# Fitting a helical minibinder to a SnoaL-like surface

The site on this SnoaL-like domain-containing protein poses a mixed chemical problem. Loops rich in acidic and polar residues lie beside strands bearing hydrophobic side chains and arginines. A binder has to cover nonpolar surface while compensating any polar groups it cuts off from water.

Target sequence: MPSRREADGAEPESGRQGGDANGEGPGDERDKRGPVALARAYYGALDTGEYDRLRSLLDPGFVQNRPDRTFEGRDRFVAFMRDERPNTDTTHVVERVYPAGPGVAVRGRLLDADGEELFAFVDVFGVEDGRLTALETYAADS

Starting 76-residue minibinder: MRLRRLTREELDEYVERFLEELLDLNPEKRKLGKRPRAGYLSKIATPEIIRAIARRRGISEDDARIIRKLIRVRLV

Computed backbone of the complex, before any changes:
Amino acid sequence: MPSRREADGAEPESGRQGGDANGEGPGDERDKRGPVALARAYYGALDTGEYDRLRSLLDPGFVQNRPDRTFEGRDRFVAFMRDERPNTDTTHVVERVYPAGPGVAVRGRLLDADGEELFAFVDVFGVEDGRLTALETYAADS
Amino acid sequence: MRLRRLTREELDEYVERFLEELLDLNPEKRKLGKRPRAGYLSKIATPEIIRAIARRRGISEDDARIIRKLIRVRLV
Repeated sequence: MPSRREADGAEPESGRQGGDANGEGPGDERDKRGPVALARAYYGALDTGEYDRLRSLLDPGFVQNRPDRTFEGRDRFVAFMRDERPNTDTTHVVERVYPAGPGVAVRGRLLDADGEELFAFVDVFGVEDGRLTALETYAADS
Repeated sequence: MRLRRLTREELDEYVERFLEELLDLNPEKRKLGKRPRAGYLSKIATPEIIRAIARRRGISEDDARIIRKLIRVRLV
């Protein structure tokens, strides 16, 4: 099994030089979070009510446009989802994912707590610097 | 007479009115907390029920579909 990578090249000086404790540069987690992973994490955070995680995925200037309203700003959006969202026991079912430049479009269905479809949707996510910057939500008639 | 297309402001006002009519169908549901009440509203806002409310109010079927979509999105 020769594919094992050894980390013997670990930095001999384990202490920090130059005081770079403020903020991590792009880490391995961010390198793995392409647009699709961000969108899936967004749905997971909403469906499980993990609002600190939701906040961490969003740019401070995040904007959502959806059929009934617009949210401008991450703080306002997260506060609404945490405190005002009427039906929180939902499941976003991702059916297909479409590359959209640096972002992604997602076609899916939103299910209620009993697993019945509330509506089908297309979400178009903007992504910059490993964070969601925008969401345009289109809901199907039915 | 022909039904005219509703403006966005009119559609938003009718969303609230339709939500009240859905509650009037089962007034005991007004006693529920916010989230169980939203669950009820999501279930009862079927195409058939929304269409019936729209017909009584002289609202076109096209606008009724828009109102129904707005109601269901608003509840999440």

All structures and outcomes here were computed rather than measured, and reflect how a structure prediction model rated each variant's interface. Each variant was made from, and compared with, the best design up to that point, called the working design.

## 1. Arg72→Lys

Arg72→Lys, in the binder's fifth helix, was predicted to be beneficial. Arginine had rested against target Leu118 and hydrogen-bonded to the backbones of Glu117 and Leu118. Lysine kept the Leu118 interactions but gave up the bond to Glu117. The shorter, slimmer side chain may have fitted more easily, though the contacts did not explain the gain. Lys72 entered the working design.

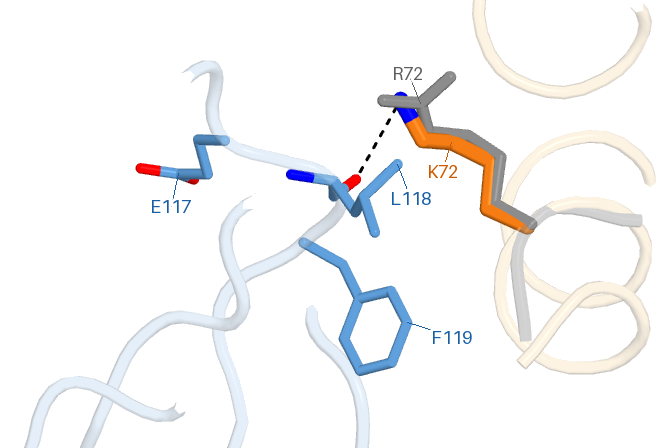
Arg72→Lys, with the old side chain in gray, the new one in orange, and target Glu117, Leu118 and Phe119 in blue. Each close-up shows one of several predicted models, with close polar atoms joined by dashes; only those that persist from model to model count as bonds in the text.

## 2. Ile66→Ala and Leu75→Phe

Combining Ile66→Ala with Leu75→Phe, both in helix 5, gave a variant that ranked far worse. Position 66 had no consistent target contact in either form. Phe75 kept leucine's backbone hydrogen bond with target Asn87 and added packing against Pro86, but binder Arg35 and Lys72 lost bonds to target Arg82 and Leu118, respectively. The ring may have displaced its neighbours, or alanine may have loosened the binder's own packing.

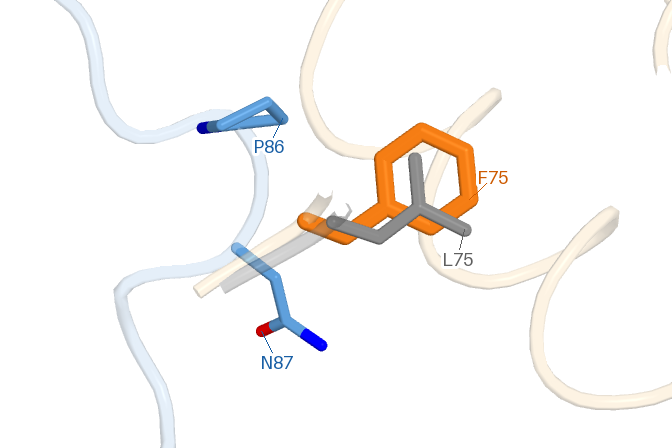
Leu75→Phe beside target Pro86 and Asn87.

## 3. Arg8→Leu and Lys69→Glu

With Arg8→Leu and Lys69→Glu, the design came out far behind in the prediction. Arg8, in helix 1, had bonded to the backbone of target Pro67, while Lys69, in helix 5, had formed a salt bridge with target Asp141. The model could not place the variant reliably. Repulsion between glutamate and Asp141 was plausible, but either edit could have contributed.

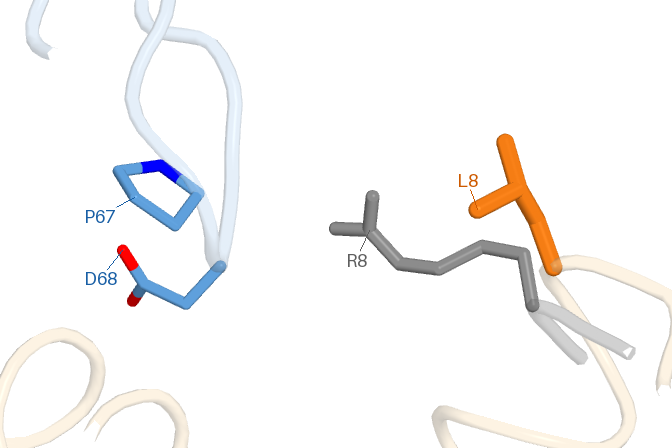
Arg8→Leu near target Pro67 and Asp68, with the variant laid onto the earlier pose.

## 4. Val73→Glu

Val73→Glu was predicted to be strongly deleterious. This helix 5 valine had nestled against target Arg66, Pro67, Asp68 and Phe119, and without it no dependable binding arrangement emerged. Glutamate probably paid heavily for burying its charge beside an aromatic ring and another acid.

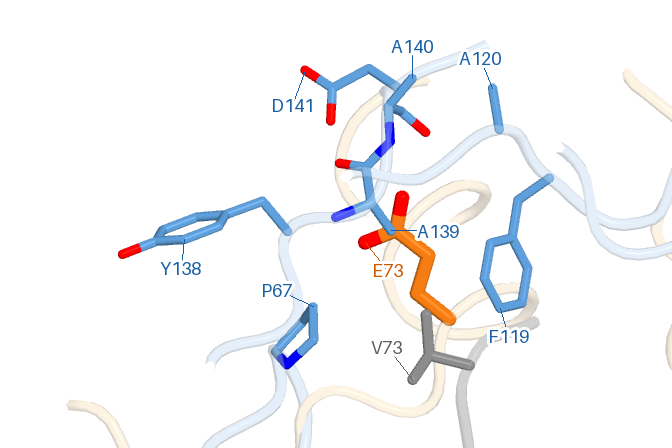
Val73→Glu overlaid on the earlier pose, among target residues including Pro67, Phe119 and Ala139.

## 5. Gly39→Asn and Lys69→Pro

The variant carrying Gly39→Asn and Lys69→Pro ranked worse. In helix 3, Asn39 only grazed target Asn87, as glycine had, and also brushed Asp112. Pro69 lost the salt bridge to target Asp141 and most of the packing against it and Ala139. Proline lacks both a charge and the backbone NH that supports a helix, making it the likelier, though unproven, cause.

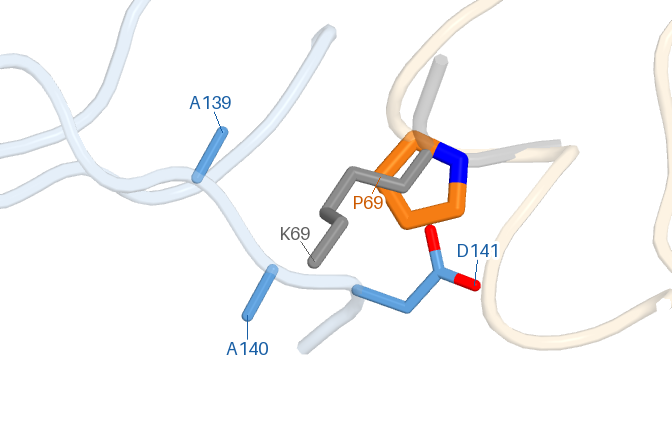
Lys69→Pro beside target Ala139, Ala140 and Asp141.

## 6. Arg65→Gln and Lys69→Arg

Arg65→Gln together with Lys69→Arg made the design less likely to bind, by the model. Arg69 preserved lysine's packing and its salt bridge to target Asp141. Gln65 no longer brushed target Ser142, and binder Arg68 lost a hydrogen bond to that serine. Removing a positive charge near an acid may have mattered, as may the bulkier group at position 69.

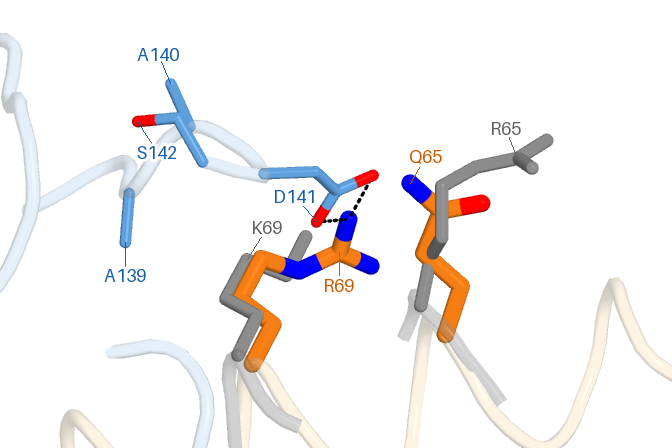
Lys69→Arg and Arg65→Gln along target Ala139 to Ser142.

## 7. Arg35→Gln and Gly39→Gln

The helix 3 pair Arg35→Gln and Gly39→Gln came out ahead in the prediction. Arg35 had bonded to the backbones of target Arg82 and Arg85, whereas Gln35 hydrogen-bonded to Asn87 and Thr88. Gln39 made only glancing contact with target Asn87, Asp89 and Ala113. Nearby, binder Lys34 traded its salt bridge with target Glu84 for a bond to the backbone of Asp83.

An amide can both donate and accept hydrogen bonds, which may have suited this polar loop, although neither edit was tested alone. Both joined Lys72 in the working design.

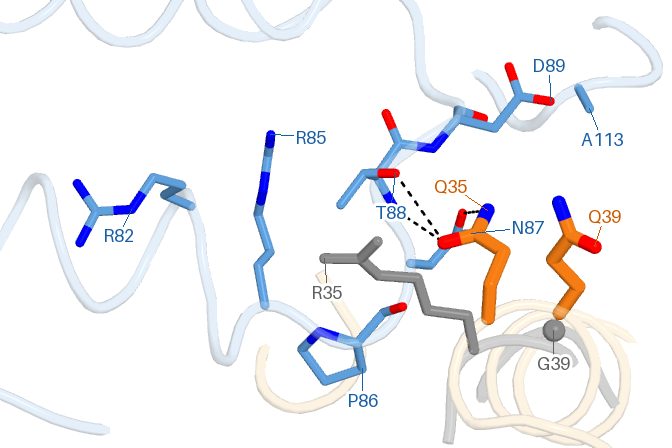
Arg35→Gln and Gly39→Gln with target Arg82, Arg85 to Asp89, and Ala113.

## 8. Ser42→Ala

Ser42→Ala was predicted to be neutral. Both side chains merely skimmed target Leu118 from helix 3, suggesting that the hydroxyl contributed little. The working design kept serine.

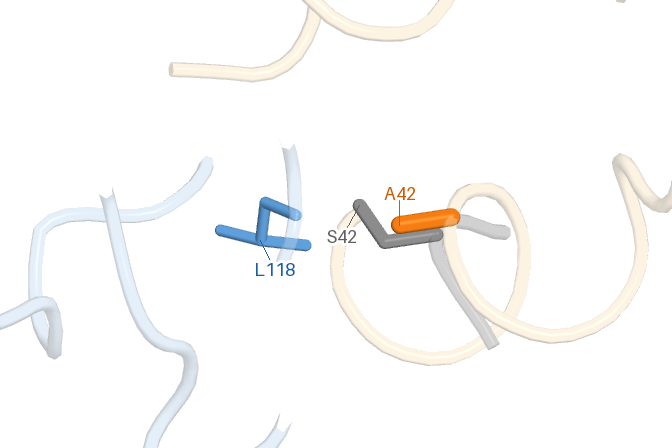
Ser42→Ala near target Leu118.

## 9. Arg68→Ile

The single edit Arg68→Ile ranked far worse. From helix 5, arginine had hydrogen-bonded to both the backbone and side chain of target Ser142. Isoleucine made no lasting contact, and binder Gln35 also lost its bond to target Asn87. A long polar side chain apparently helped secure this end of the site, a job that a short hydrocarbon could not do.

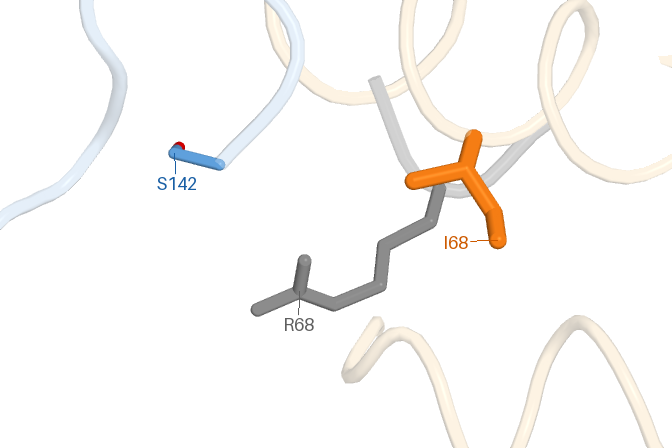
Arg68→Ile near target Ser142.

## 10. Ala38→Ser and Arg74→Phe

Ala38→Ser plus Arg74→Phe left the design much less likely to bind, by the model. Ala38, in helix 3, had sat against target Pro86 and Asn87. Arg74, in helix 5, had formed a salt bridge with target Asp68, despite lying near the target's like-charged Arg69. The variant's placement was too uncertain to interpret. Burying a hydroxyl or losing the salt bridge could each have been costly.

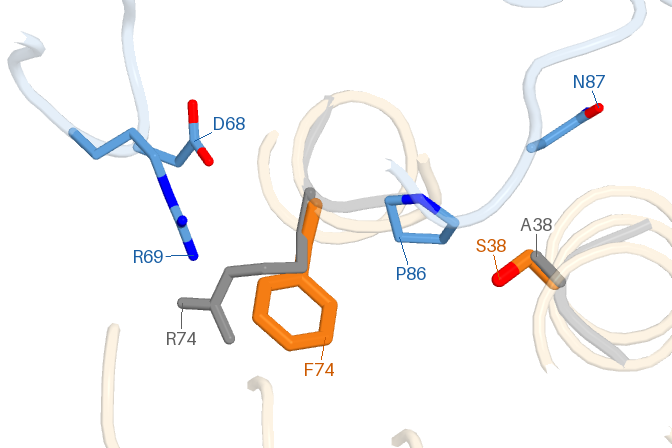
Arg74→Phe and Ala38→Ser superimposed on the earlier pose, with target Asp68, Arg69, Pro86 and Asn87.

## 11. Ala38→Val and Val76→Ala

Together, Ala38→Val and Val76→Ala were predicted to be strongly deleterious. Val38 still lay against target Pro86 but no longer against Asn87, from which binder Gln35 also disengaged. At the binder's C terminus, Ala76 retained target Phe119 but lost Leu110, and its backbone bond moved from Arg66 to Asn87. Crowding at one position and underfilling at the other were both plausible.

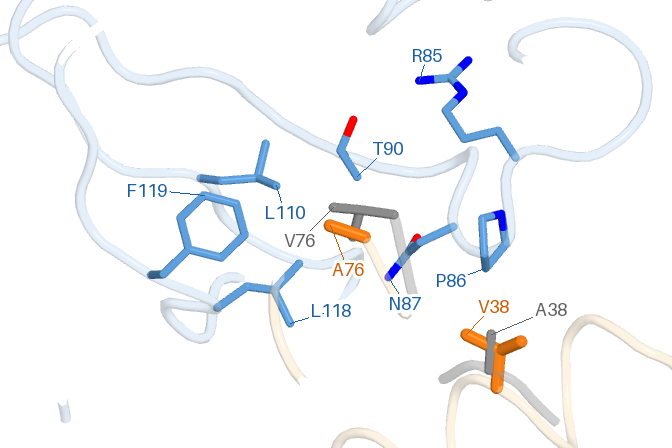
Val76→Ala and Ala38→Val with target residues including Pro86, Asn87, Leu110 and Phe119.

## 12. Arg8→Glu and Leu11→Lys

The helix 1 edits Arg8→Glu and Leu11→Lys left the ranking about the same. Glu8 gave up the bond to target Pro67, instead leaning on target Arg69 and bonding to Thr70. Where leucine had made no consistent contact, Lys11 took over the Pro67 backbone bond and met target Asp68. Gains and losses may have balanced, and neither edit was kept.

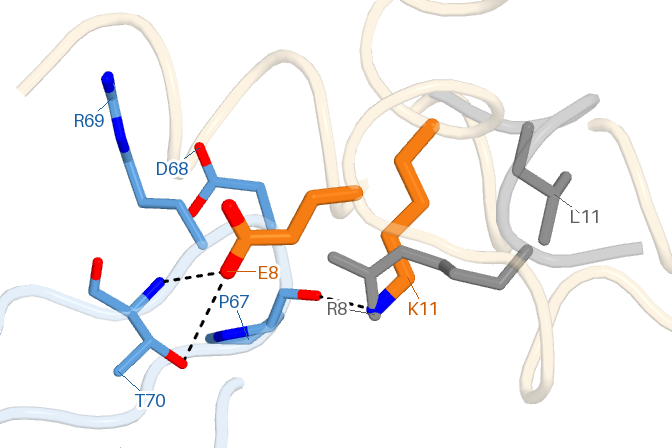
Arg8→Glu and Leu11→Lys beside target Pro67 to Thr70, with the old binder laid onto the new pose.

## 13. Arg8→Leu

On its own, Arg8→Leu came out behind in the prediction. Leucine lost the bond to target Pro67 without finding another partner, and binder Val73 slipped off target Asp68. A hydrophobic side chain may have been poorly suited to this polar neighbourhood, where glutamate had been tolerated alongside Lys11.

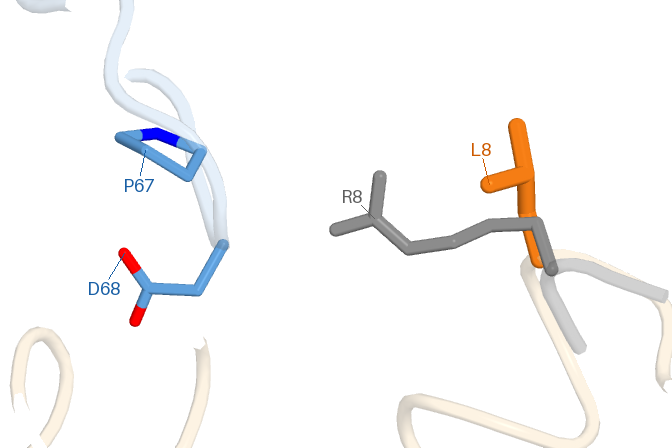
Arg8→Leu beside target Pro67 and Asp68.

## 14. Val76→Pro

Val76→Pro ranked far worse. Valine had covered target Leu110 and Phe119 while its backbone bonded to Arg66. With proline, the model found no trustworthy pose. The ring's restricted geometry may have prevented the terminus from making both kinds of contact.

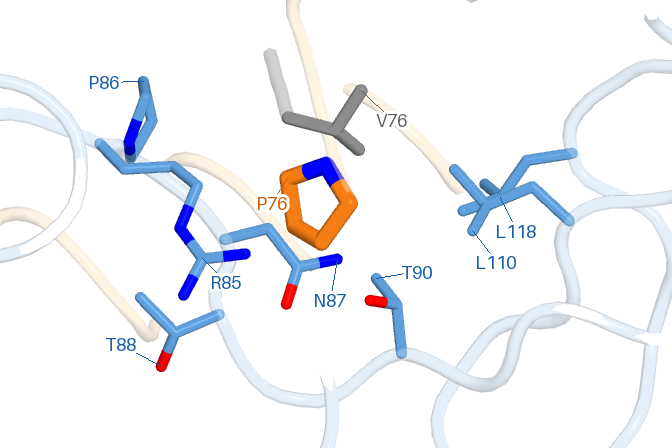
Val76→Pro laid onto the earlier pose, near target residues including Asn87, Leu110 and Leu118.

## 15. Arg8→Glu and Arg74→Ser

Pairing Arg8→Glu with Arg74→Ser was predicted to be neutral, and the working design stayed unchanged. Glu8 had no stable target partner, while Ser74 touched target Asp68 without a salt bridge. Neither arginine was therefore indispensable in this combination. Relief of the repulsion from target Arg69 may have offset the lost bonds.

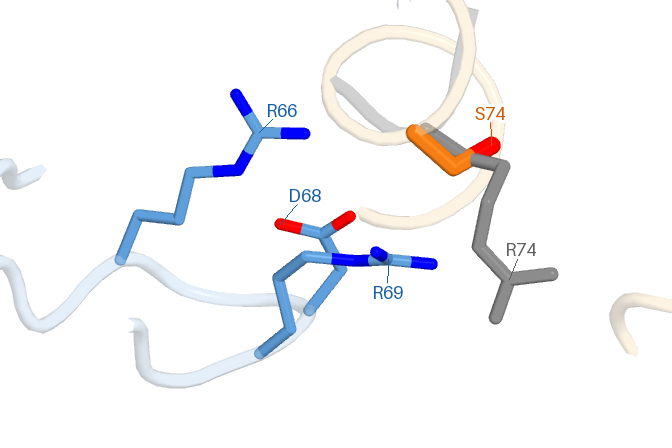
Arg74→Ser with target Arg66, Asp68 and Arg69.

## 16. Arg8→Ser and Val76→Ile

Arg8→Ser with Val76→Ile fell far behind in the prediction. Ser8 lost touch with target Pro67, and binder Gln35 lost its bond to target Asn87, yet Ile76 reproduced valine's contacts. These modest changes did not account for so large a drop, and the two edits could not be separated.

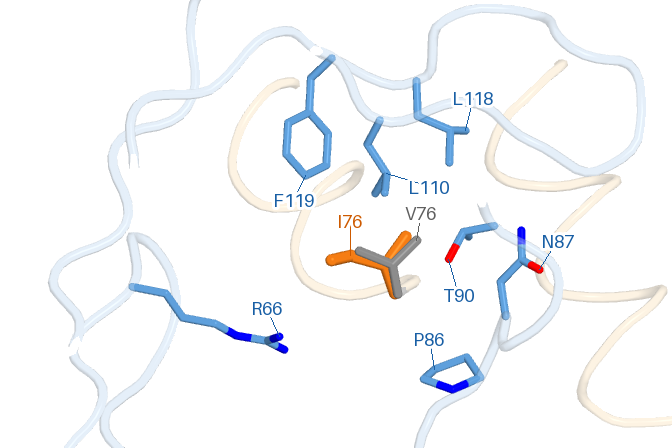
Val76→Ile among target residues including Arg66, Asn87, Leu110 and Phe119.

## 17. Lys69→Asp

Lys69→Asp made the design far less likely to bind, by the model. Its salt bridge to target Asp141 and packing against Ala139 disappeared. Binder Arg68 also lost its bonds to target Ser142, as did Lys72 to target Leu118. Placing an acid opposite an acid probably unsettled this whole stretch of helix 5.

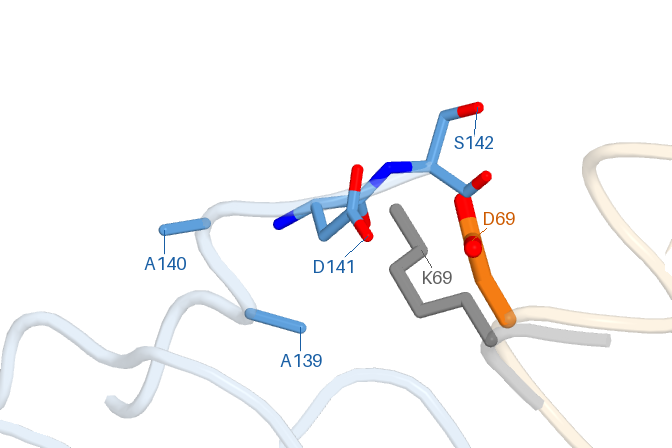
Lys69→Asp beside target Ala139 to Ser142.

## The resulting design and what the target favors

The best design was variant 7, carrying Arg35→Gln, Gly39→Gln and Arg72→Lys. It ranked far better than the start, and its interface was predicted with confidence.

Final sequence: MRLRRLTREELDEYVERFLEELLDLNPEKRKLGKQPRAQYLSKIATPEIIRAIARRRGISEDDARIIRKLIKVRLV

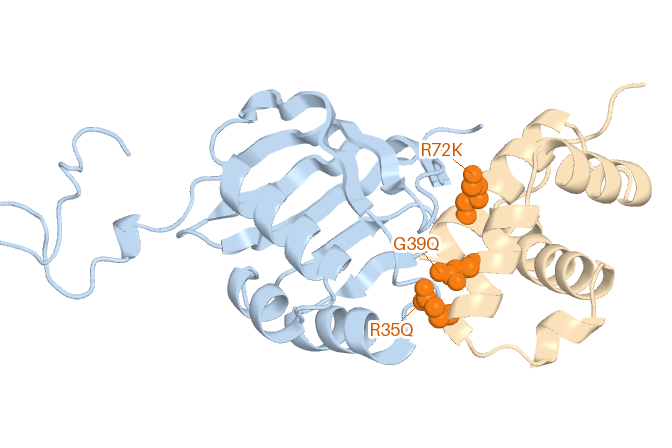
The final complex, with the target in pale blue, the binder in pale orange, and side chains that differ from the start as orange spheres.

The predictions favored compact hydrophobic side chains at the binder's C-terminal end: Val73 against target Pro67 and Phe119, and Val76 against target Leu110 and Phe119. Beside them, they favored long, basic side chains, with Arg68 bonding to target Ser142, Lys69 pairing with target Asp141, and Lys72 reaching target Leu118.

On helix 3, the preferred combination was Gln35 and Gln39 flanking a small Ala38, along the target's Pro86 to Asp89 loop. Binder Lys43, paired with target Asp112 and Asp114, and binder Leu70, against target Pro67 and Asp68, also formed part of the interface but were never varied. Binder positions 8, 11, 42 and 74 tolerated certain edits, mostly tested in pairs.

The clearest things to avoid, by the model, were an acid at binder position 69 or 73, proline at 76, and hydrophobic replacements such as isoleucine at 68 or leucine at 8. Changing the size of Ala38, Leu75 or Val76 also looked unfavorable, though that evidence came from paired edits.